# Designing a minibinder against CsgC, change by change

The target is the curli assembly protein CsgC from an unclassified Alcanivorax, possibly a single domain of it. The binder is an 85-residue miniprotein.

Target sequence: MAAYSSPCTVDIIATAEKQQHRFHLLLQCEAADSNLHYEIGIEKKGPNGSSRTRQSGHISVHAGKNQAGNIAINIMPTDTVTATATIRRGDTLMANTTRIFTPGSL

Starting binder: QDELEEIMIRLFRRFSQALAEAAPKKDDIVRFELRLPGPDKIRLTVYFKNGDYVELEASKDKKTKKSELEAELLKFFDDVVAYLQ

Predicted complex (target, then binder):
């Protein structure tokens, strides 16, 4: 992480509730910014097919911890899940991350 | 193709009814779109007032799995409406 544009870092947080998994973003930012856009993408692949869920929106952040997004997805133990997140200001990519969850790891 | 179109029509009717039943919260949803981006795929996009959206695109390979597509889309939409509370 070496860019010196708007320095937010992004992490994908997954929490389990019974048979459902919720995903949101945790943004750690050094300064306020009201012109950011986020996207969360969740792709699951399993024996019964695949799906891709996306959530996108505008966010305003303050210095410190910020949250964005809330996607609830039913994930079976046999699914492979790839979670992606991007933060952009206009056309400029400010941050991104990818997490891969192998079958059974969620 | 004709089976996916029938599913899309049923889903459109069901989602319209679900929004009516959630009336106090439905104003946060501007609209929804149902599309067939491929022969075994169906896509639902739900748009909110501020331009935010959530979207599910699901695919299955076989006829019996097309009914599973319908169930997955129904579940997703119900979860979106419940989240709005």
């Amino acid at each position: 992480m070496a860019a010196y544009s708007s320095p937010c870092t992004v992490d994908i947080i997954a929490t389990a509730e019974k048979q459902q998994h919720r995903f949101h973003l945790l943004l750690q930012c050094e300064a306020a910014d009201s012109n950011l856009h986020y996207e969360i993408g969740i792709e699951k692949k399993g024996p019964n097919g695949s799906s891709r869920t996306r959530q996108s929106g505008h966010i305003s952040v303050h210095a410190g911890k910020n949250q964005a997004g809330n996607i609830a997805i039913n994930i079976m133990p046999t699914d492979t899940v790839t979670a992606t997140a991007t933060i952009r200001r206009g056309d400029t990519l400010m941050a991104n991350t990818t997490r891969i969850f192998t079958p059974g790891s969620l | 193709q004709d089976e996916l179109e029938e599913i899309m029509i049923r889903l459109f009717r069901r989602f319209s009814q679900a929004l009516a039943e959630a009336a106090p919260k439905k104003d946060d949803i501007v609209r929804f779109e149902l599309r067939l981006p491929g022969p075994d795929k169906i896509r639902l996009t739900v748009y909110f007032k501020n331009g935010d959206y959530v979207e599910l695109e699901a695919s299955k390979d076989k006829k019996t799995k097309k009914s599973e597509l319908e169930a997955e889309l129904l579940k997703f939409f119900d979860d979106v409406v419940a989240y709005l509370q």

The site centers on an exposed target strand running from Ser50 to His58. The binder's third strand pairs with it through backbone hydrogen bonds, while binder Glu55 and Glu57 form salt bridges with target Arg54 and Arg52. The binder's third helix lies alongside, reaching target Gln20, Lys44, Thr53 and Asn70.

Nothing here has been measured: every structure and outcome is a prediction. Each round changes the working design, meaning the best binder so far, and is compared with it.

## Round 1: D52N

Binder Asp52, on the pairing strand, rests against target Gly57 and hydrogen-bonds to the backbone of His58. Swapping it for asparagine is predicted to weaken binding greatly, and the change is dropped.

The variant cannot be placed reliably on the target. Asparagine preserves the shape but trades an acceptor oxygen for a donor, which may disturb the link to His58.

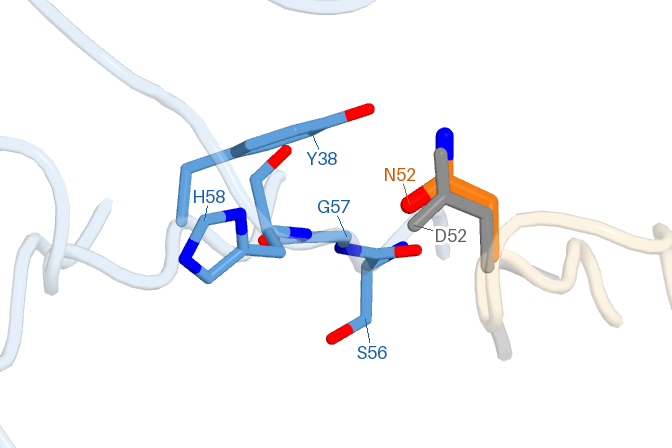
D52N laid onto the earlier pose near target Ser56, Gly57 and His58, with the old side chain gray, the new one orange and target residues blue. Dashes in these pictures mark polar contacts in a single prediction; the text follows the consensus of the predictions, so the two can differ.

## Round 2: D79T

On the third helix, binder Asp79 hydrogen-bonds to target Gln20. Threonine here is expected to enhance affinity greatly, and it enters the working design.

Thr79 lies against target Ile71 and hydrogen-bonds to the backbone of Ala72. A methyl group and a hydroxyl probably suit this partly nonpolar spot better than a charge does. Binder Tyr53 also gains contacts with target Glu39 and Arg54, although binder Phe76 leaves target Thr53.

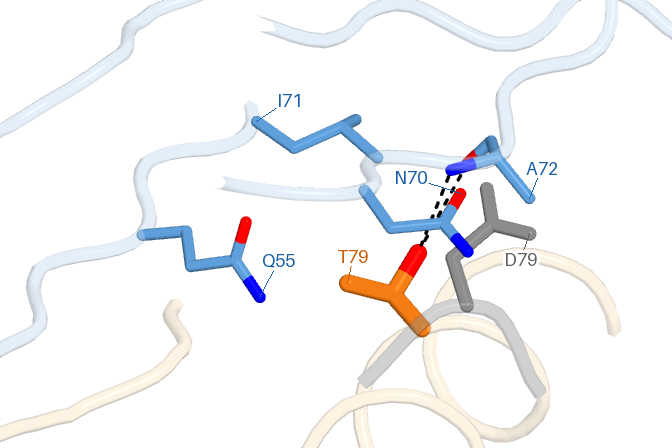
D79T near target Asn70, Ile71 and Ala72, with the old binder laid onto the new pose.

## Round 3: D52E/D61W/D78S/A82V

Binder Asp52 now touches target Ser56 and Gly57 and hydrogen-bonds to His58. Loop residue Asp61 has no lasting contact, while on the helix Asp78 grazes target Ala72 and Ala82 meets Asn70. The set is computed to be highly unfavorable and is discarded.

Glu52 retains only the Gly57 contact, and binder Glu72 loses its hydrogen bond to target Ser51. The longer acid may overshoot His58, but the other changes could share the blame.

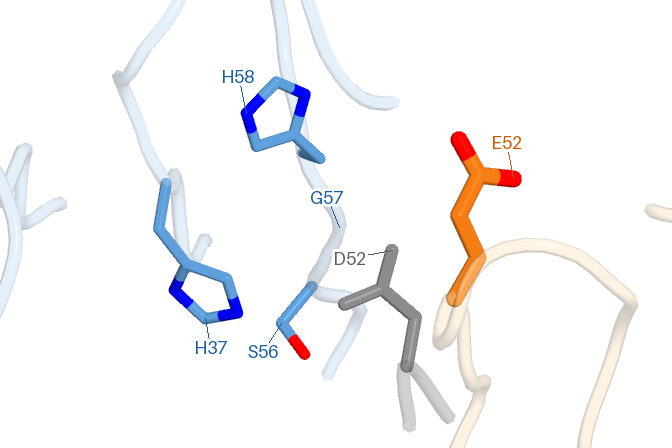
D52E beside target Ser56, Gly57 and His58.

## Round 4: N50T

Binder Asn50 sits in the loop before the pairing strand, against target His58. With threonine, predicted binding is weaker, so asparagine stays.

Thr50 makes no lasting contact, perhaps because its short, branched side chain cannot reach the histidine.

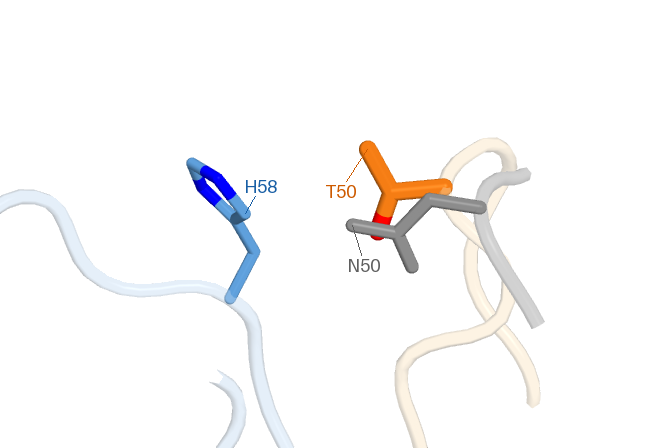
N50T next to target His58.

## Round 5: A58I/E68D/K75I/A82E

Binder Ala58, on the strand, brushes target Ser50 and Ser51. On the helix, Glu68 meets target Asn48, Lys75 lies across Ala72, Ile73 and Asn74, and Ala82 touches Asn70. Together the changes are expected to reduce affinity, and none is kept.

Ile75 preserves the lysine's contacts, and Glu82 gains a salt bridge with target Arg22. However, Asp68 hardly reaches Asn48, and binder Thr79 loses its hold on target Ile71 and Ala72. Those losses plausibly outweigh the gain.

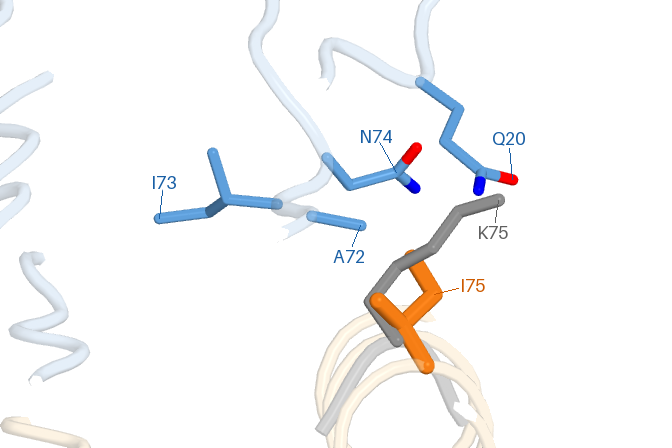
K75I beside target Ala72, Ile73 and Asn74.

## Round 6: E55Q/E57Q/K75V/T79Y

Binder Glu55 and Glu57 pair backbones with target Arg54 and Arg52, and Glu55 also forms a salt bridge. Lys75 and Thr79 cover target Ile71 through Asn74. This combination is predicted to be severely damaging and is set aside.

No dependable binding arrangement emerges. Removing acids opposite arginines could be responsible, as could crowding a tyrosine into the threonine's space.

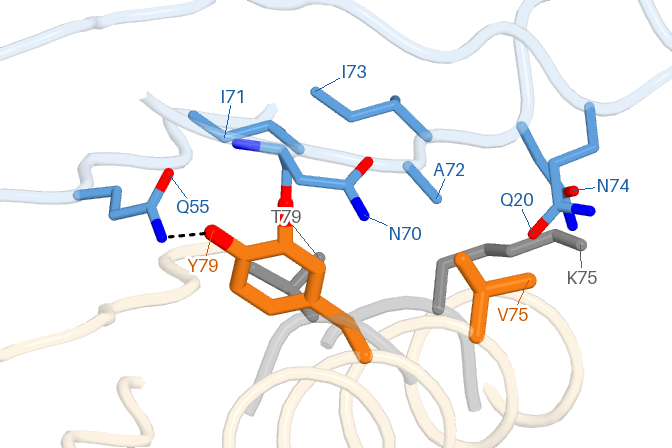
K75V and T79Y near target Ile71, Ala72, Ile73 and Asn74.

## Round 7: A58N

Binder Ala58 only skims target Ser50 and Ser51. Asparagine is predicted to be tolerated, with no clear benefit, so the working design stands.

Asn58 settles against Ser51, while binder Tyr53 loses some contact with target Arg54 and Ser56. The effects may cancel.

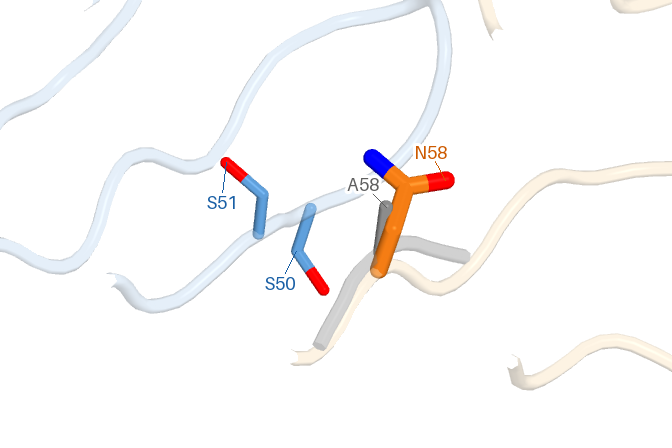
A58N beside target Ser50 and Ser51.

## Round 8: G51R/D52N/A58P/K60Y

Binder Gly51 grazes target Ser56, Asp52 bonds to His58, Ala58 brushes Ser50 and Ser51, and loop residue Lys60 has no regular partner. Predicted binding is weaker with these changes, which are not retained.

Asn52 hydrogen-bonds to target His37 instead of His58, and the other new side chains add no real contact. The lost His58 link may matter, and proline can also distort a strand.

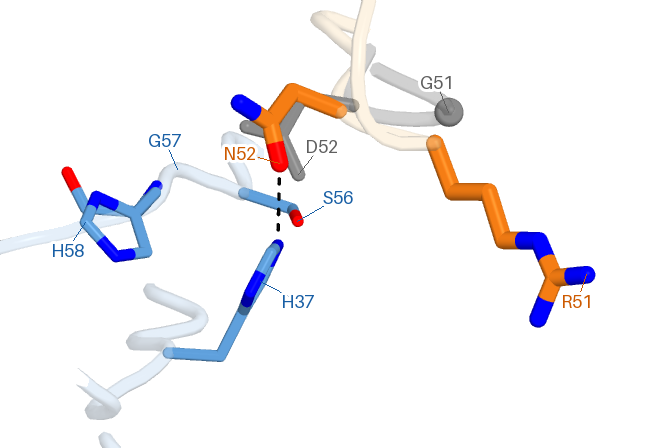
D52N and G51R near target His37, Ser56, Gly57 and His58.

## Round 9: Y53W

Binder Tyr53 hydrogen-bonds to target Glu39 and Arg54, lies over Arg54 and Ser56, and pairs backbones with Ser56. Tryptophan leaves predicted affinity about the same, so tyrosine remains.

Trp53 covers the same target residues and preserves the pairing, but lacks the bonds to Glu39 and Arg54. Its broader ring probably compensates for the missing hydroxyl.

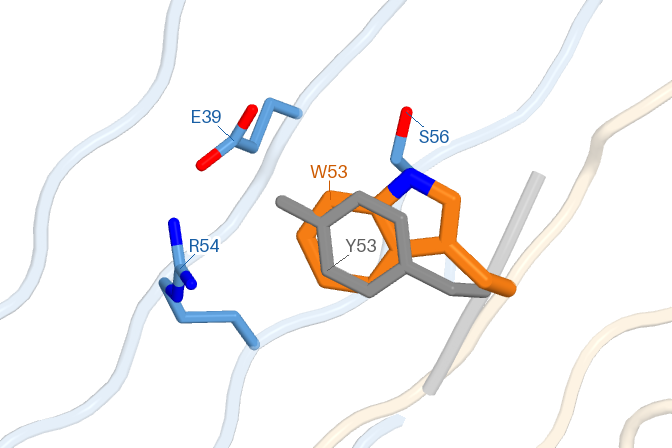
Y53W against target Glu39, Arg54 and Ser56.

## Round 10: L56Y/A58G/K63D/A82R

Binder Leu56 and Ala58 lightly touch the target strand between Ser50 and Thr53. Lys63 grazes target Asn48, and Ala82 meets Asn70. The set is computed to be roughly neutral and is not adopted.

Tyr56 reaches target Ser51, but binder Glu72 loses its bond there. Arg82 sits against the like-charged target Arg22, which a new salt bridge from binder Asp78 may offset.

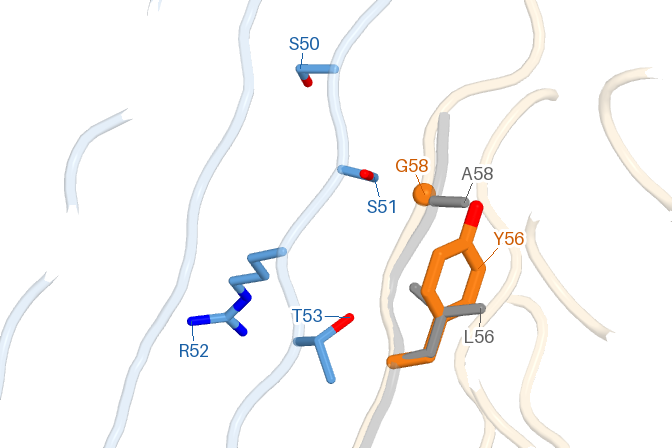
L56Y and A58G along target Ser50, Ser51, Arg52 and Thr53.

## Round 11: Y83N

Near the end of the helix, binder Tyr83 makes only glancing contact with target Gln55 and Ser56. Asparagine is predicted to weaken binding sharply and is rejected.

Asn83 brushes target Arg22 and Asn70 instead, and binder Tyr53 loses contacts with target Glu39, Arg54 and Ser56. The tyrosine's own light contacts hardly explain this, so its ring may help position the helix and strand.

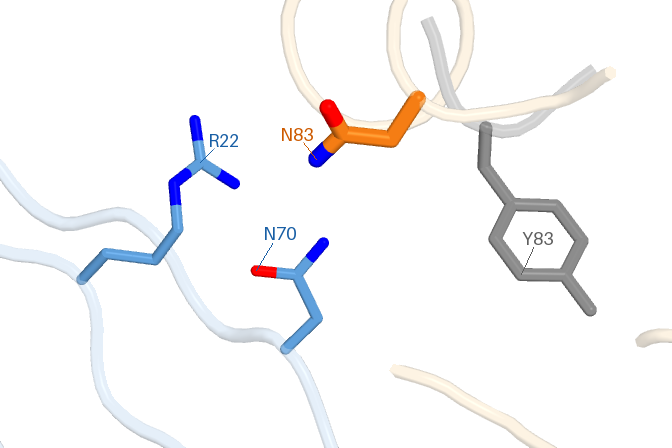
Y83N near target Arg22 and Asn70, with the old binder laid onto the new pose.

## Round 12: V54G/K60R/T64I/A71K

Binder Val54 rests on target Gln55 from the pairing strand. Lys60 has no lasting contact, Thr64 skims target Asn48, and Ala71 skims Asn74. These changes are expected to reduce affinity greatly, and all are dropped.

The modelled complex has no reliable arrangement. V54G is a natural suspect, since glycine removes packing and loosens strands, but it is not tested alone.

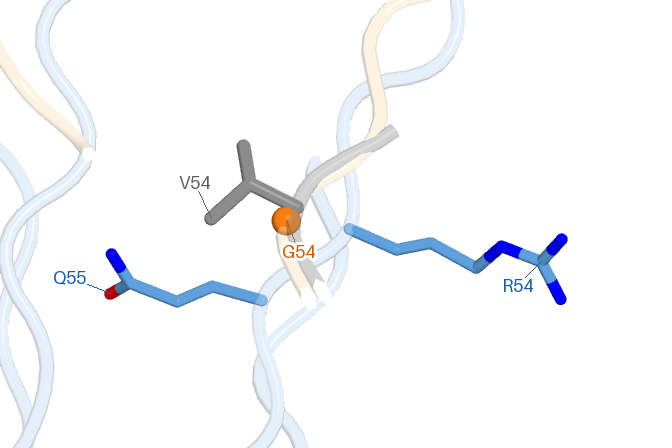
V54G beside target Arg54 and Gln55.

## Round 13: Y83Q

Binder Tyr83, lightly touching target Gln55 and Ser56, now becomes glutamine. Predicted binding is far weaker, and tyrosine stays.

Gln83 grazes target Arg22 and Asn70 through Ala72, while binder Asp52 and Tyr53 lose some of their contacts. The resemblance to Y83N suggests that an amide cannot replace the ring's support.

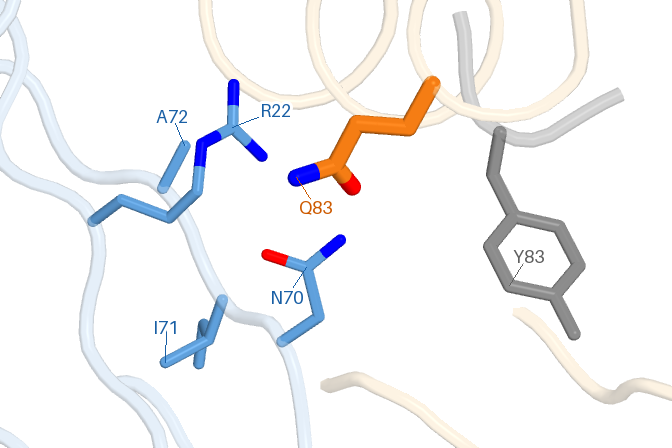
Y83Q near target Arg22, Asn70, Ile71 and Ala72, with the old binder laid onto the new pose.

## Round 14: K63V

Binder Lys63, in the loop after the pairing strand, just reaches target Asn48. Valine is predicted to make little difference and is not carried forward.

Val63 has no lasting target contact, suggesting that the lysine contributes little in this design.

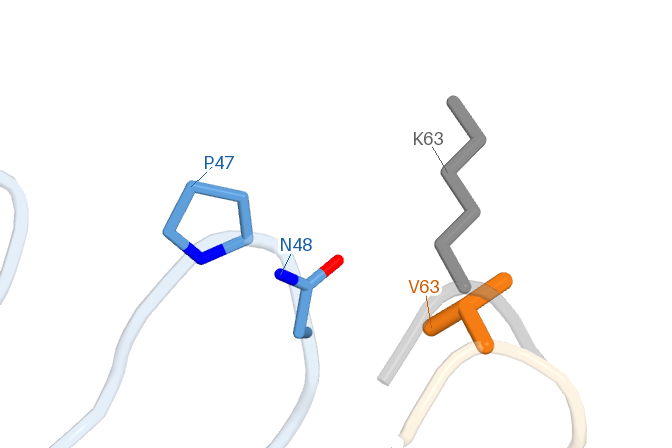
K63V near target Pro47 and Asn48.

## Round 15: D52F/E57K/K75R/Y83F

Binder Asp52 bonds to target His58, Glu57 pairs backbones with Arg52, Lys75 covers Ala72 through Asn74, and Tyr83 grazes Gln55 and Ser56. The combination is predicted to be tolerated, without a gain, so the working design is unchanged.

Phe52 lies across target Ser56, Gly57 and His58, perhaps replacing hydrogen bonds with packing. Lys57 preserves the backbone pairing, and Arg75 extends to target Gln20. Phe83 rests on target Gln55 and Gly57, consistent with the ring mattering more than the hydroxyl.

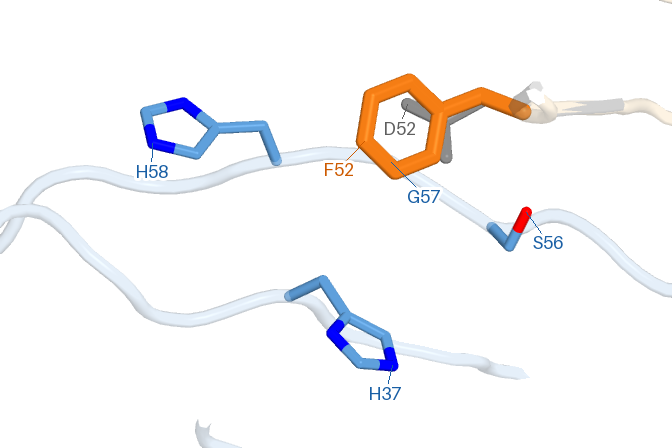
D52F beside target Ser56, Gly57 and His58.

## Round 16: F15M/Y53W/E68D/A82E

Binder Phe15, on the first helix, has no regular target contact. Tyr53 engages target Glu39, Arg54 and Ser56, Glu68 meets Asn48, and Ala82 meets Asn70. The set is computed to be unfavorable and is discarded.

Trp53 misses Glu39, Asp68 and Glu82 have no lasting partners, and binder Thr79 slips off target Ile71. Since Y53W alone is predicted to be neutral, its companions are the likelier cause. E68D/A82E also accompanied a loosened Thr79 in round 5.

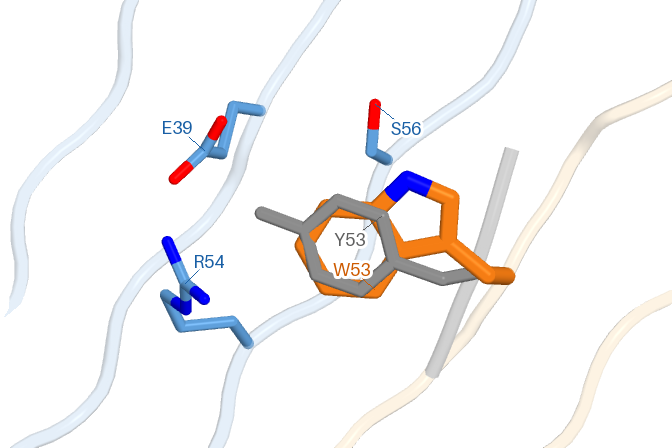
Y53W near target Glu39, Arg54 and Ser56.

## Round 17: A22L/Y53W/D61N/K75T

Binder Ala22, on the first helix, and loop residue Asp61 have no lasting target contacts. Tyr53 engages target Glu39, Arg54 and Ser56, and Lys75 covers Ala72 through Asn74. These changes are predicted to strengthen binding, and all join the working design.

Asn61 hydrogen-bonds to the backbone of target Pro47 and rests against Asn48. Thr75 keeps the lysine's packing and adds a hydrogen bond to target Asn74. Trp53 covers the tyrosine's partners, while Leu22 makes no lasting contact. The new hydrogen bonds are a plausible explanation, though neither D61N nor K75T is tested alone.

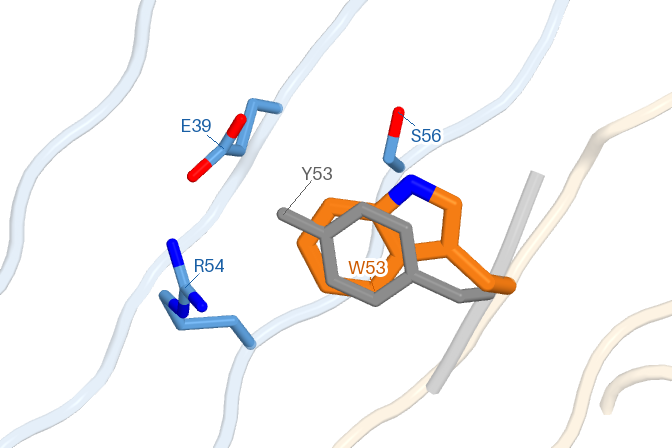
Y53W against target Glu39, Arg54 and Ser56.

## Round 18: D52H

Binder Asp52 touches target Gly57 and hydrogen-bonds to both the backbone and side chain of His58. Histidine is expected to reduce affinity, so aspartate stays.

His52 keeps the Gly57 contact and the bond to the backbone, but loses the bond to the His58 side chain, which may explain the cost.

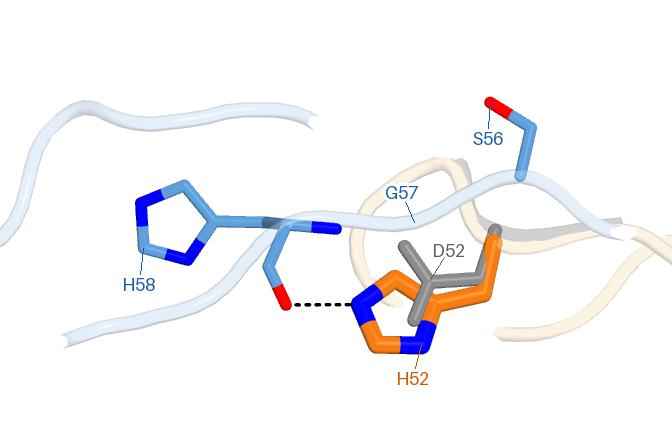
D52H beside target Ser56, Gly57 and His58.

## The final design

The best binder comes from round 17 and carries A22L/Y53W/D61N/K75T/D79T. Its interface is modelled with confidence, and its predicted binding is far stronger than at the start.

Final binder: QDELEEIMIRLFRRFSQALAELAPKKDDIVRFELRLPGPDKIRLTVYFKNGDWVELEASKNKKTKKSELEAELLTFFDTVVAYLQ

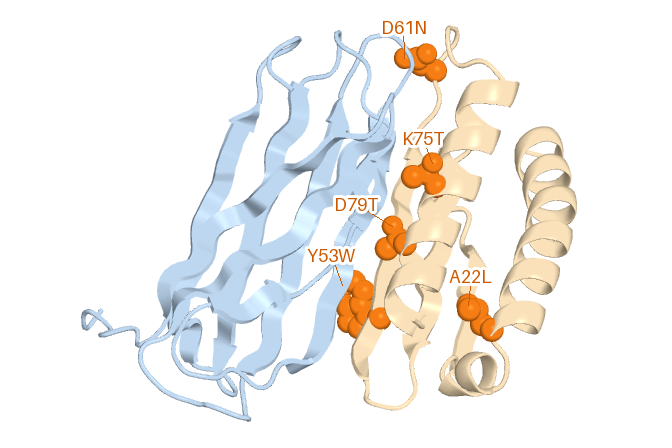
The final complex, with the target pale blue, the binder pale orange and side chains that differ from the start as orange spheres.

## What this target wants from a binder

The predictions favor a strand that pairs with the target's exposed edge, through binder positions 53, 55, 57 and 59. Either tyrosine or tryptophan suits position 53. The best design keeps Val54 against target Gln55 and glutamates opposite target Arg54 and Arg52, although lysine at 57 is tolerated in one combination. Near target His58, Asn50 and Asp52 are preferred. Phenylalanine at 52 is tolerated alongside other changes, while asparagine and histidine each fare worse.

On the helix, the clearest predicted gain is threonine at 79, packing against target Ile71 and bonding to the Ala72 backbone. Thr75 and the loop's Asn61 are favored as part of a group, offering small, neutral hydrogen-bonding side chains to target Asn74 and Pro47. Glu68 and Glu72 complete the interface at target Asn48, Lys44 and Ser51.

The predictions also favor an aromatic ring at binder position 83, however slight its contacts look, and argue against amides there. Combinations that put glycine at 54, pair E68D with A82E, or neutralize the strand's glutamates while enlarging position 79 are best avoided.